Side-chain substitutions in a nanobody directed at a U32 peptidase C-terminal domain

A loop methionine, long, flexible and nonpolar, marks the site studied here on the C-terminal domain of a U32 family peptidase protein from Marinimicrobium alkaliphilum. Nearby lie a proline, two leucines, a tryptophan and a glutamate. All structures and effects described are computed, not measured, and reflect how a prediction model rates each interface.

The target sequence is: QQWVAEPVAEQGGWTEVDAKNGFAVGDRLTLLTPAGNHTFTPTALRDKTGQPIERAPGSGHRVQLQLPEGCEPSMALVVREL

The starting nanobody is: EVQLVESGGGLVQAGGSLGLSCSASGLTSSPYIMGWYRQAPGKQREFVARISSSGTTAYADTVKGRFTISRDNAKNTVYLQMNSLKPEDTAVYYCSSLSLTRGAYWGQGTLVTVSS

Folding the sequences together gives this model.
Amino acid sequence: QQWVAEPVAEQGGWTEVDAKNGFAVGDRLTLLTPAGNHTFTPTALRDKTGQPIERAPGSGHRVQLQLPEGCEPSMALVVREL
Amino acid sequence: EVQLVESGGGLVQAGGSLGLSCSASGLTSSPYIMGWYRQAPGKQREFVARISSSGTTAYADTVKGRFTISRDNAKNTVYLQMNSLKPEDTAVYYCSSLSLTRGAYWGQGTLVTVSS
């Protein structure tokens, strides 16, 4: 597992994350939370302005992704499965 | 064995302040995120605040501006300073920690009662 993002906000069905390492549409990601873990594969990413992108840049960037229904990301980490 | 132990709970009057702490022991590495949840009688456990090892914080909207989270990484201890307390803040407060390798750990909780 590699830490790739930390959720920071929710907006309109999108979750804004602070990227820690690069990841892309199609990567197998897991949301780690105190209430449980949720593995998913993002089909879309957006930059901080809402423009579609295929890949999140590394550290220092905000990007948007969608989480599986029922996730609660207030205290969470996003990891990429290796 | 990993243990999270909360302290600082008690009875306080509305408008008052209370500080909570939570110490983690038995960890092989510092938790990536530490934080607080609370549960009032008959309600679901809800998020209160969290802080990453780098110091990045987040708060539930209901506590923003009143509560402050901080941590001491060397002691694996997280603190919650609660100011301007309201009766609706009455709950059992639970410490939680989150690490990359395995899910989360939870404390046993400390009761905070805010009287009007």

Both chains are numbered sequentially, without an antibody numbering scheme. Substitutions are always in the nanobody. Each mutant is compared with the parent, the best design so far, and replaces it only by scoring above it.

The first mutant is I33T, in CDR1, where isoleucine rests against target M75 and L77. Predicted binding is reduced. Threonine keeps M75 but loses L77, and nanobody W106 loses its hydrogen bond to the backbone of target P34. A smaller, more polar side chain probably covers this hydrophobic patch less well.

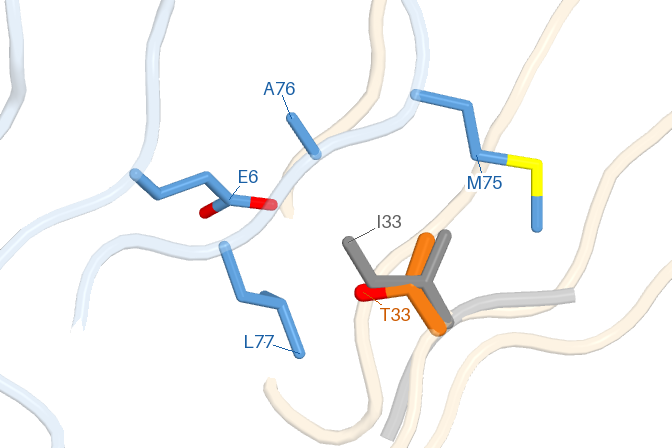
I33T beside target M75 and L77, with the old side chain in gray, the new one in orange and target residues in blue. Each close-up shows one of several predicted models, with close polar atoms joined by dashes; the text goes by what most predictions agree on, which may be fewer bonds.

L98W alters a CDR3 leucine nestled among target L32, T33, M75, A76 and L77. The mutant scores far below the parent. The model cannot place it reliably on the target, plausibly because the indole is too bulky for the space leucine fills.

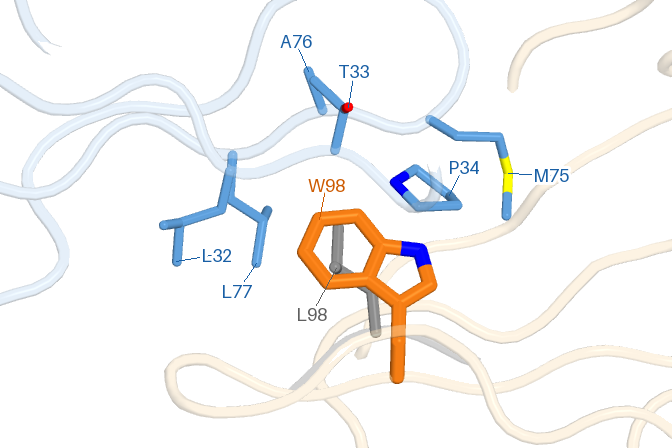
L98W with target L32, T33, M75, A76 and L77.

S52T+S96N changes two serines at the margin of contact: S52 in CDR2 grazes target E6, and S96 in CDR3 grazes P34 and M75. The pair is predicted to be severely damaging. No dependable complex emerges, and although either larger residue could crowd the interface, their effects cannot be separated.

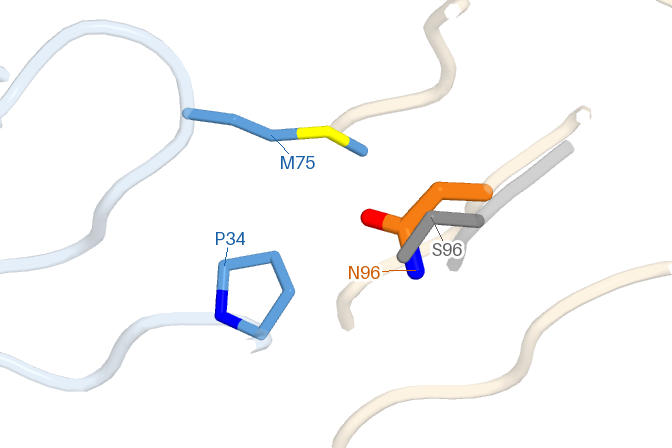
S96N near target P34 and M75.

L98I replaces the leucine lying between target L32 and L77 with its isomer. Predicted binding is greatly reduced, and the binding mode becomes uncertain. Since size and hydrophobicity are preserved, shape is the likely cause: isoleucine branches closer to the backbone.

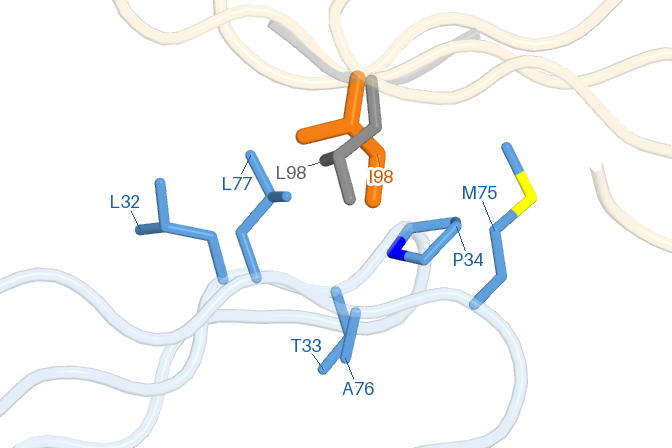
L98I amid target L32, T33, M75, A76 and L77.

In G35D+L100I, the CDR1 glycine lies just within reach of target M75, while the CDR3 leucine contacts W3 and L77. This mutant is predicted to bind much worse and has no reliable placement. A carboxylate beside methionine could be costly, but the isoleucine may also contribute.

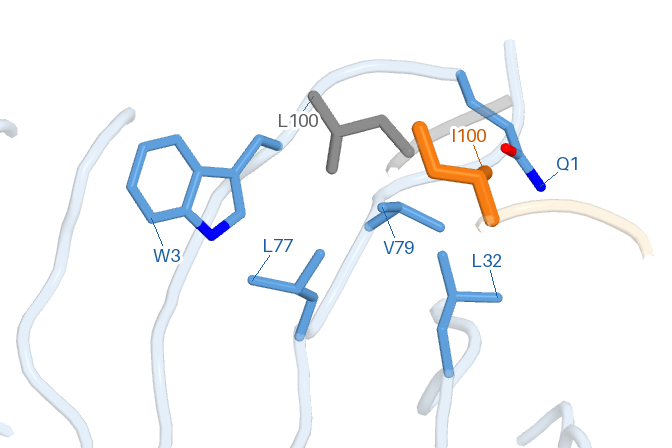
L100I, laid onto the earlier design's pose, near target W3, L77 and V79.

R50H replaces a CDR2 arginine that forms a salt bridge with target E6, hydrogen bonds to the backbone of P7 and S74, and lies against M75. It scores far below the parent, with no convincing complex. Histidine, shorter and mostly uncharged, probably cannot maintain this parent's polar network.

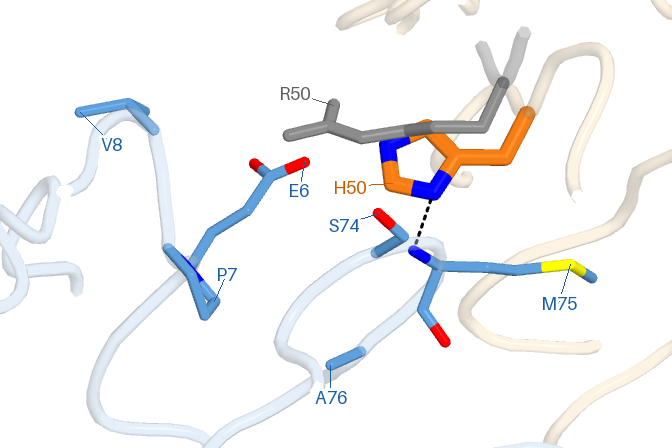
R50H with target E6, P7, S74 and M75.

Y32W+S97T combines a change to the CDR1 tyrosine touching target W3 and L77 with one to a CDR3 serine that brushes M75. Predicted binding is essentially unchanged, so the parent stays. Nanobody W32 makes no consistent contact and T97 remains marginal, but neighbouring P31 now meets target W3, perhaps compensating.

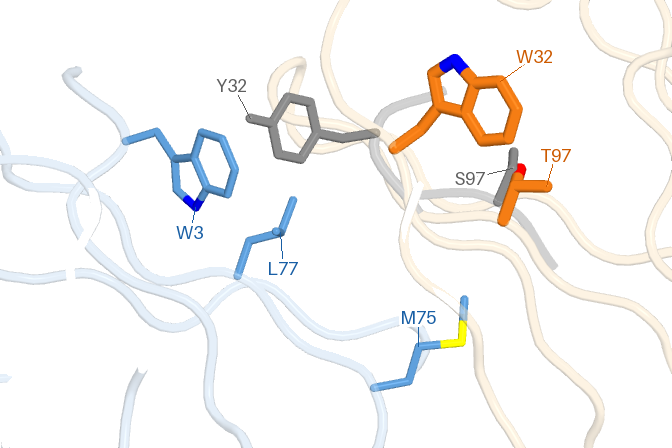
Y32W+S97T near target W3, M75 and L77.

S52R+L100V involves the serine at the edge of target E6 and the leucine against W3 and L77. Predicted binding is improved, and this mutant becomes the parent. R52 forms a salt bridge with E6 as nanobody R50 gives up its own, and Y32 gains a hydrogen bond to the same glutamate. V100 retains W3 but not L77. The reorganized pairing with E6 may explain the gain, although neither substitution is tested alone.

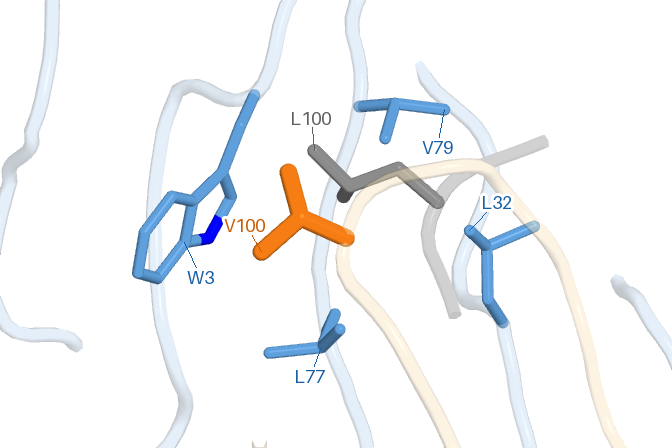
L100V beside target W3, L32, L77 and V79.

G35I+S97I enlarges two small residues that only skim target M75. The combination is predicted to be highly damaging, leaving the nanobody without a credible placement. There may be too little room for the added bulk at one or both positions.

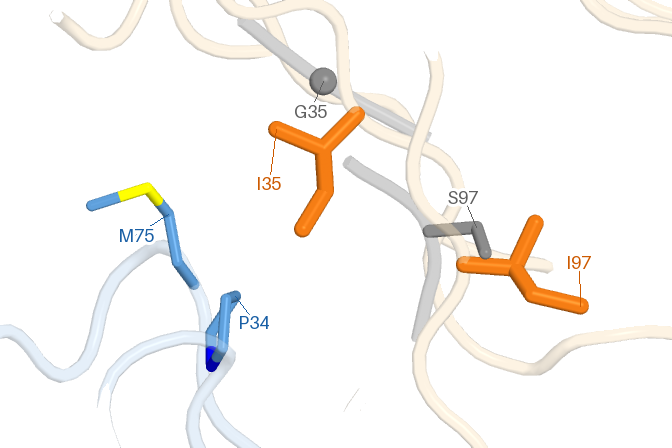
G35I+S97I near target P34 and M75.

R50I+L98I replaces the arginine, now contacting target M75 and the S74 backbone, together with the central CDR3 leucine. The mutant is predicted to bind far worse, and its pose is unresolved. L98I was very damaging alone, so little can be inferred about isoleucine at 50.

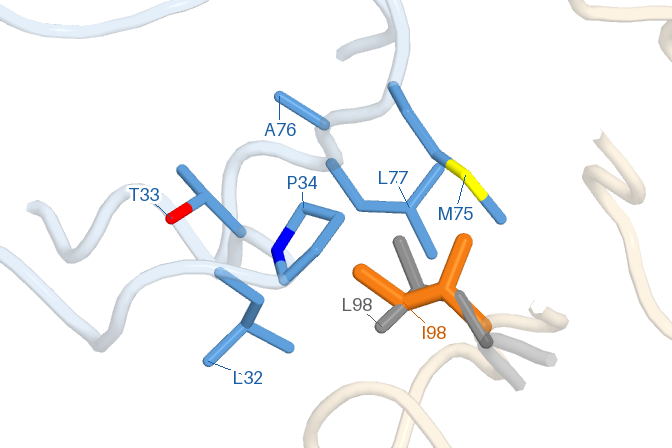
L98I surrounded by target L32, T33, M75, A76 and L77.

In Y32R+R50L, the original tyrosine touches target W3 and L77 and hydrogen bonds to E6, while the arginine contacts S74 and M75. Predicted binding is reduced. R32 still reaches W3 and L77 but, despite its charge, does not engage E6, and L50 keeps only M75. Either lost hydrogen bond could be responsible.

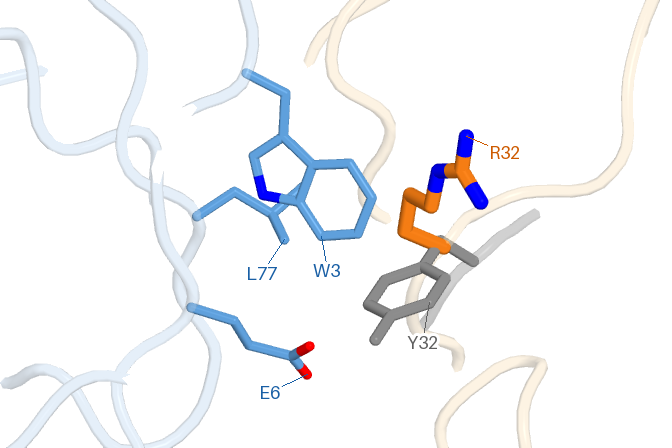
Y32R with target W3, E6 and L77.

S99K+V100T changes adjacent CDR3 residues, a serine scarcely touching target L77 and a valine resting on W3. It scores well below the parent, a large loss. K99 remains peripheral and T100 touches both W3 and L77, so the contacts do not explain the result, though added polarity beside a nonpolar surface might.

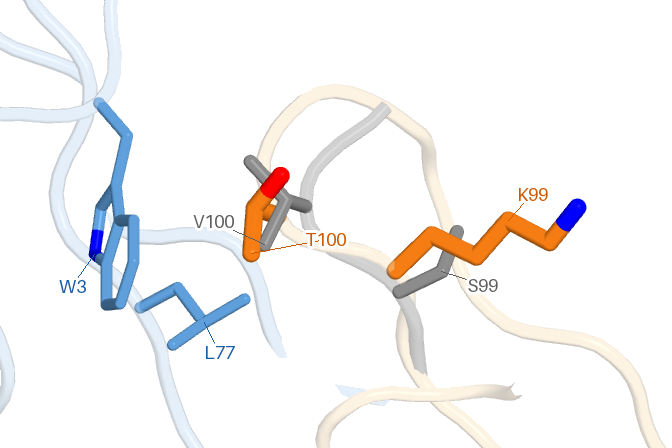
S99K+V100T beside target W3 and L77.

P31Y replaces a CDR1 proline that has no persistent contact in this parent. The substitution is predicted to be advantageous and is carried forward. Y31 lies against target W3 and hydrogen bonds to E6, taking over both roles from nanobody Y32. Position 31 apparently offers a better angle for a ring and hydroxyl to serve these two residues.

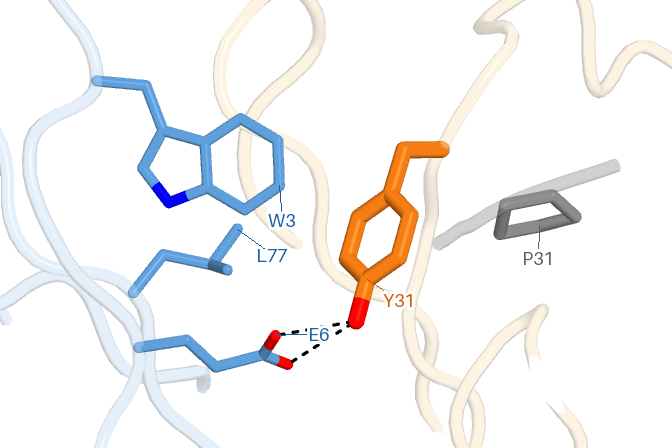
P31Y with target W3, E6 and L77, the old binder laid onto the new pose.

Y31W then exchanges this tyrosine, with its contacts to target W3 and E6, for a larger aromatic residue. The mutant is predicted to bind worse. Tryptophan retains W3 but loses E6 entirely, suggesting that the phenolic hydroxyl matters in addition to the ring.

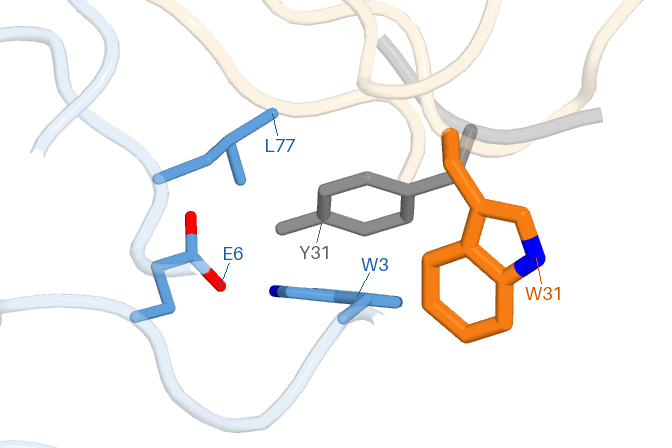
Y31W near target W3, E6 and L77.

S97V alters the CDR3 serine on the fringe of target M75. It scores below the parent. Valine is equally peripheral, and the contacts offer no explanation.

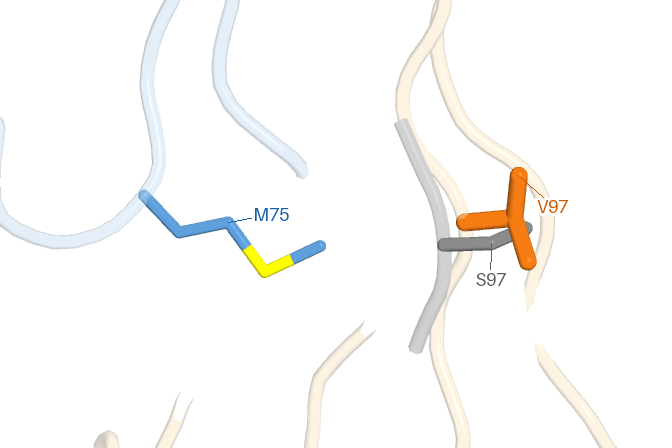
S97V next to target M75.

R52F+L98I replaces the arginine, here bound to target E6 and the P7 backbone, and the leucine spanning L32 to P34 and M75 to L77. Predicted binding is sharply reduced. F52 touches E6 and L77 but cannot form a salt bridge, and nanobody Y31 also loses E6. I98 keeps only the L32 to P34 side, consistent with a poor fit, though both substitutions may contribute.

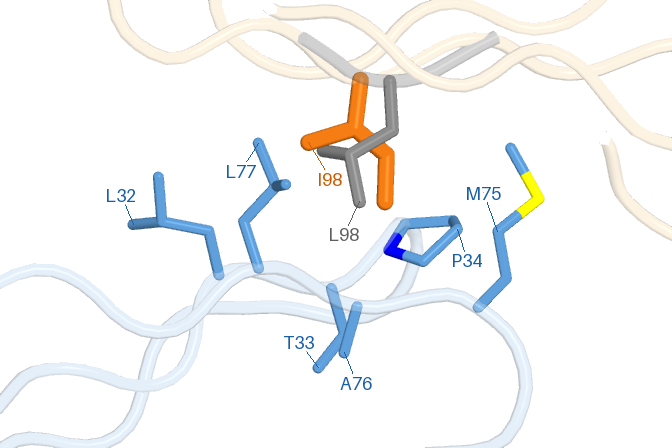
L98I between target L32, T33 and P34 and target M75, A76 and L77.

Y31D+L98M changes the tyrosine bridging target W3 and E6 along with the same enclosed leucine. The pair is predicted to be strongly damaging. D31 hardly reaches W3 and may be repelled by E6, while M98 loses M75 and A76. Either defect could account for the loss.

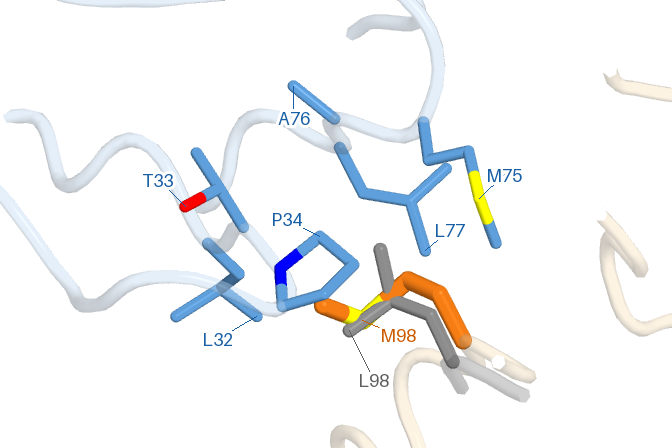
L98M with target L32, T33, M75, A76 and L77.

R52N+S97I replaces the arginine paired with target E6 and the serine bordering M75. The combination is predicted to be tolerated, with no clear gain, and is not retained. N52 hydrogen bonds to E6, nanobody I33 gains contact with it, and I97 stays marginal. A neutral donor may thus suffice at 52. The result also points to G35I as the likelier problem in G35I+S97I.

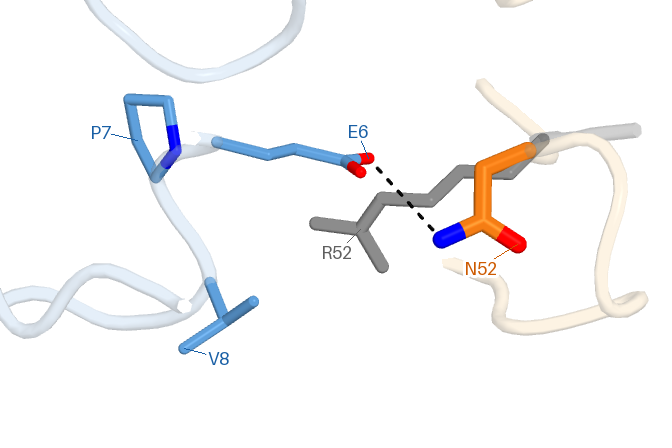
R52N beside target E6, P7 and V8.

I33L+R50L alters the isoleucine on target M75 and L77 and the arginine on S74 and M75. This mutant scores above the parent and replaces it. L33 keeps both contacts and L50 keeps M75, while nanobody Y37 regains M75 and Y31 reaches L77. With R52 serving E6, a more hydrophobic surround for the methionine may outweigh the lost backbone hydrogen bond. Neither substitution can be credited alone, and R50L scored below its parent when paired with Y32R.

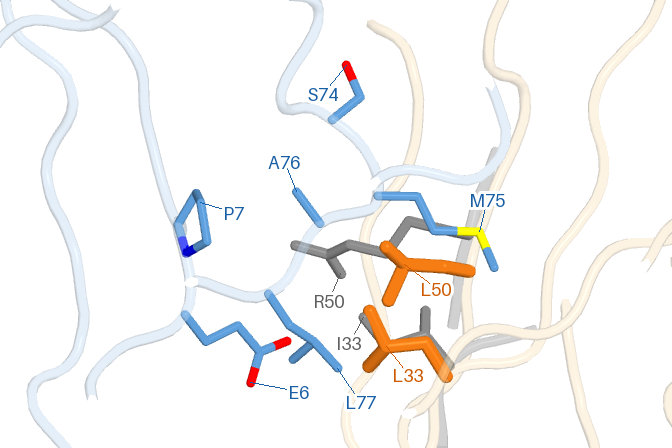
I33L+R50L with target S74, M75, A76 and L77.

The best design overall carries P31Y+I33L+R50L+S52R+L100V. It has a confidently modelled interface and is predicted to bind far better than the starting nanobody.

Its sequence is: EVQLVESGGGLVQAGGSLGLSCSASGLTSSYYLMGWYRQAPGKQREFVALIRSSGTTAYADTVKGRFTISRDNAKNTVYLQMNSLKPEDTAVYYCSSLSVTRGAYWGQGTLVTVSS

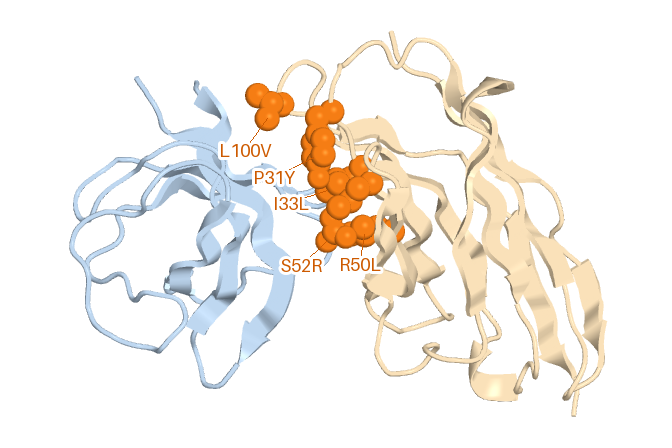
The final complex, with the target in pale blue, the binder in pale orange and side chains that differ from the start as orange spheres.

The predictions favor a closely fitted hydrophobic surface around target M75 and L77. Its most sensitive position appears to be nanobody 98, where every mutant lacking leucine scores far below its parent. Leucines at 33 and 50 and framework Y37 and F47 complete the cover of M75. Valine at 100 meets target W3 and V79, and framework W106 hydrogen bonds to the backbone of target P34, although these framework residues are never varied.

At the polar edge, the predictions favor hydrogen-bond donors for target E6: tyrosine at 31, whose ring also meets W3, and arginine at 52, where asparagine may serve as well. They disfavor threonine at 33, histidine at 50, tryptophan at 31 and valine at 97. On the weaker evidence of paired substitutions, they also argue against enlarging G35 or S96, placing an acid at 31, or making positions 99 and 100 more polar.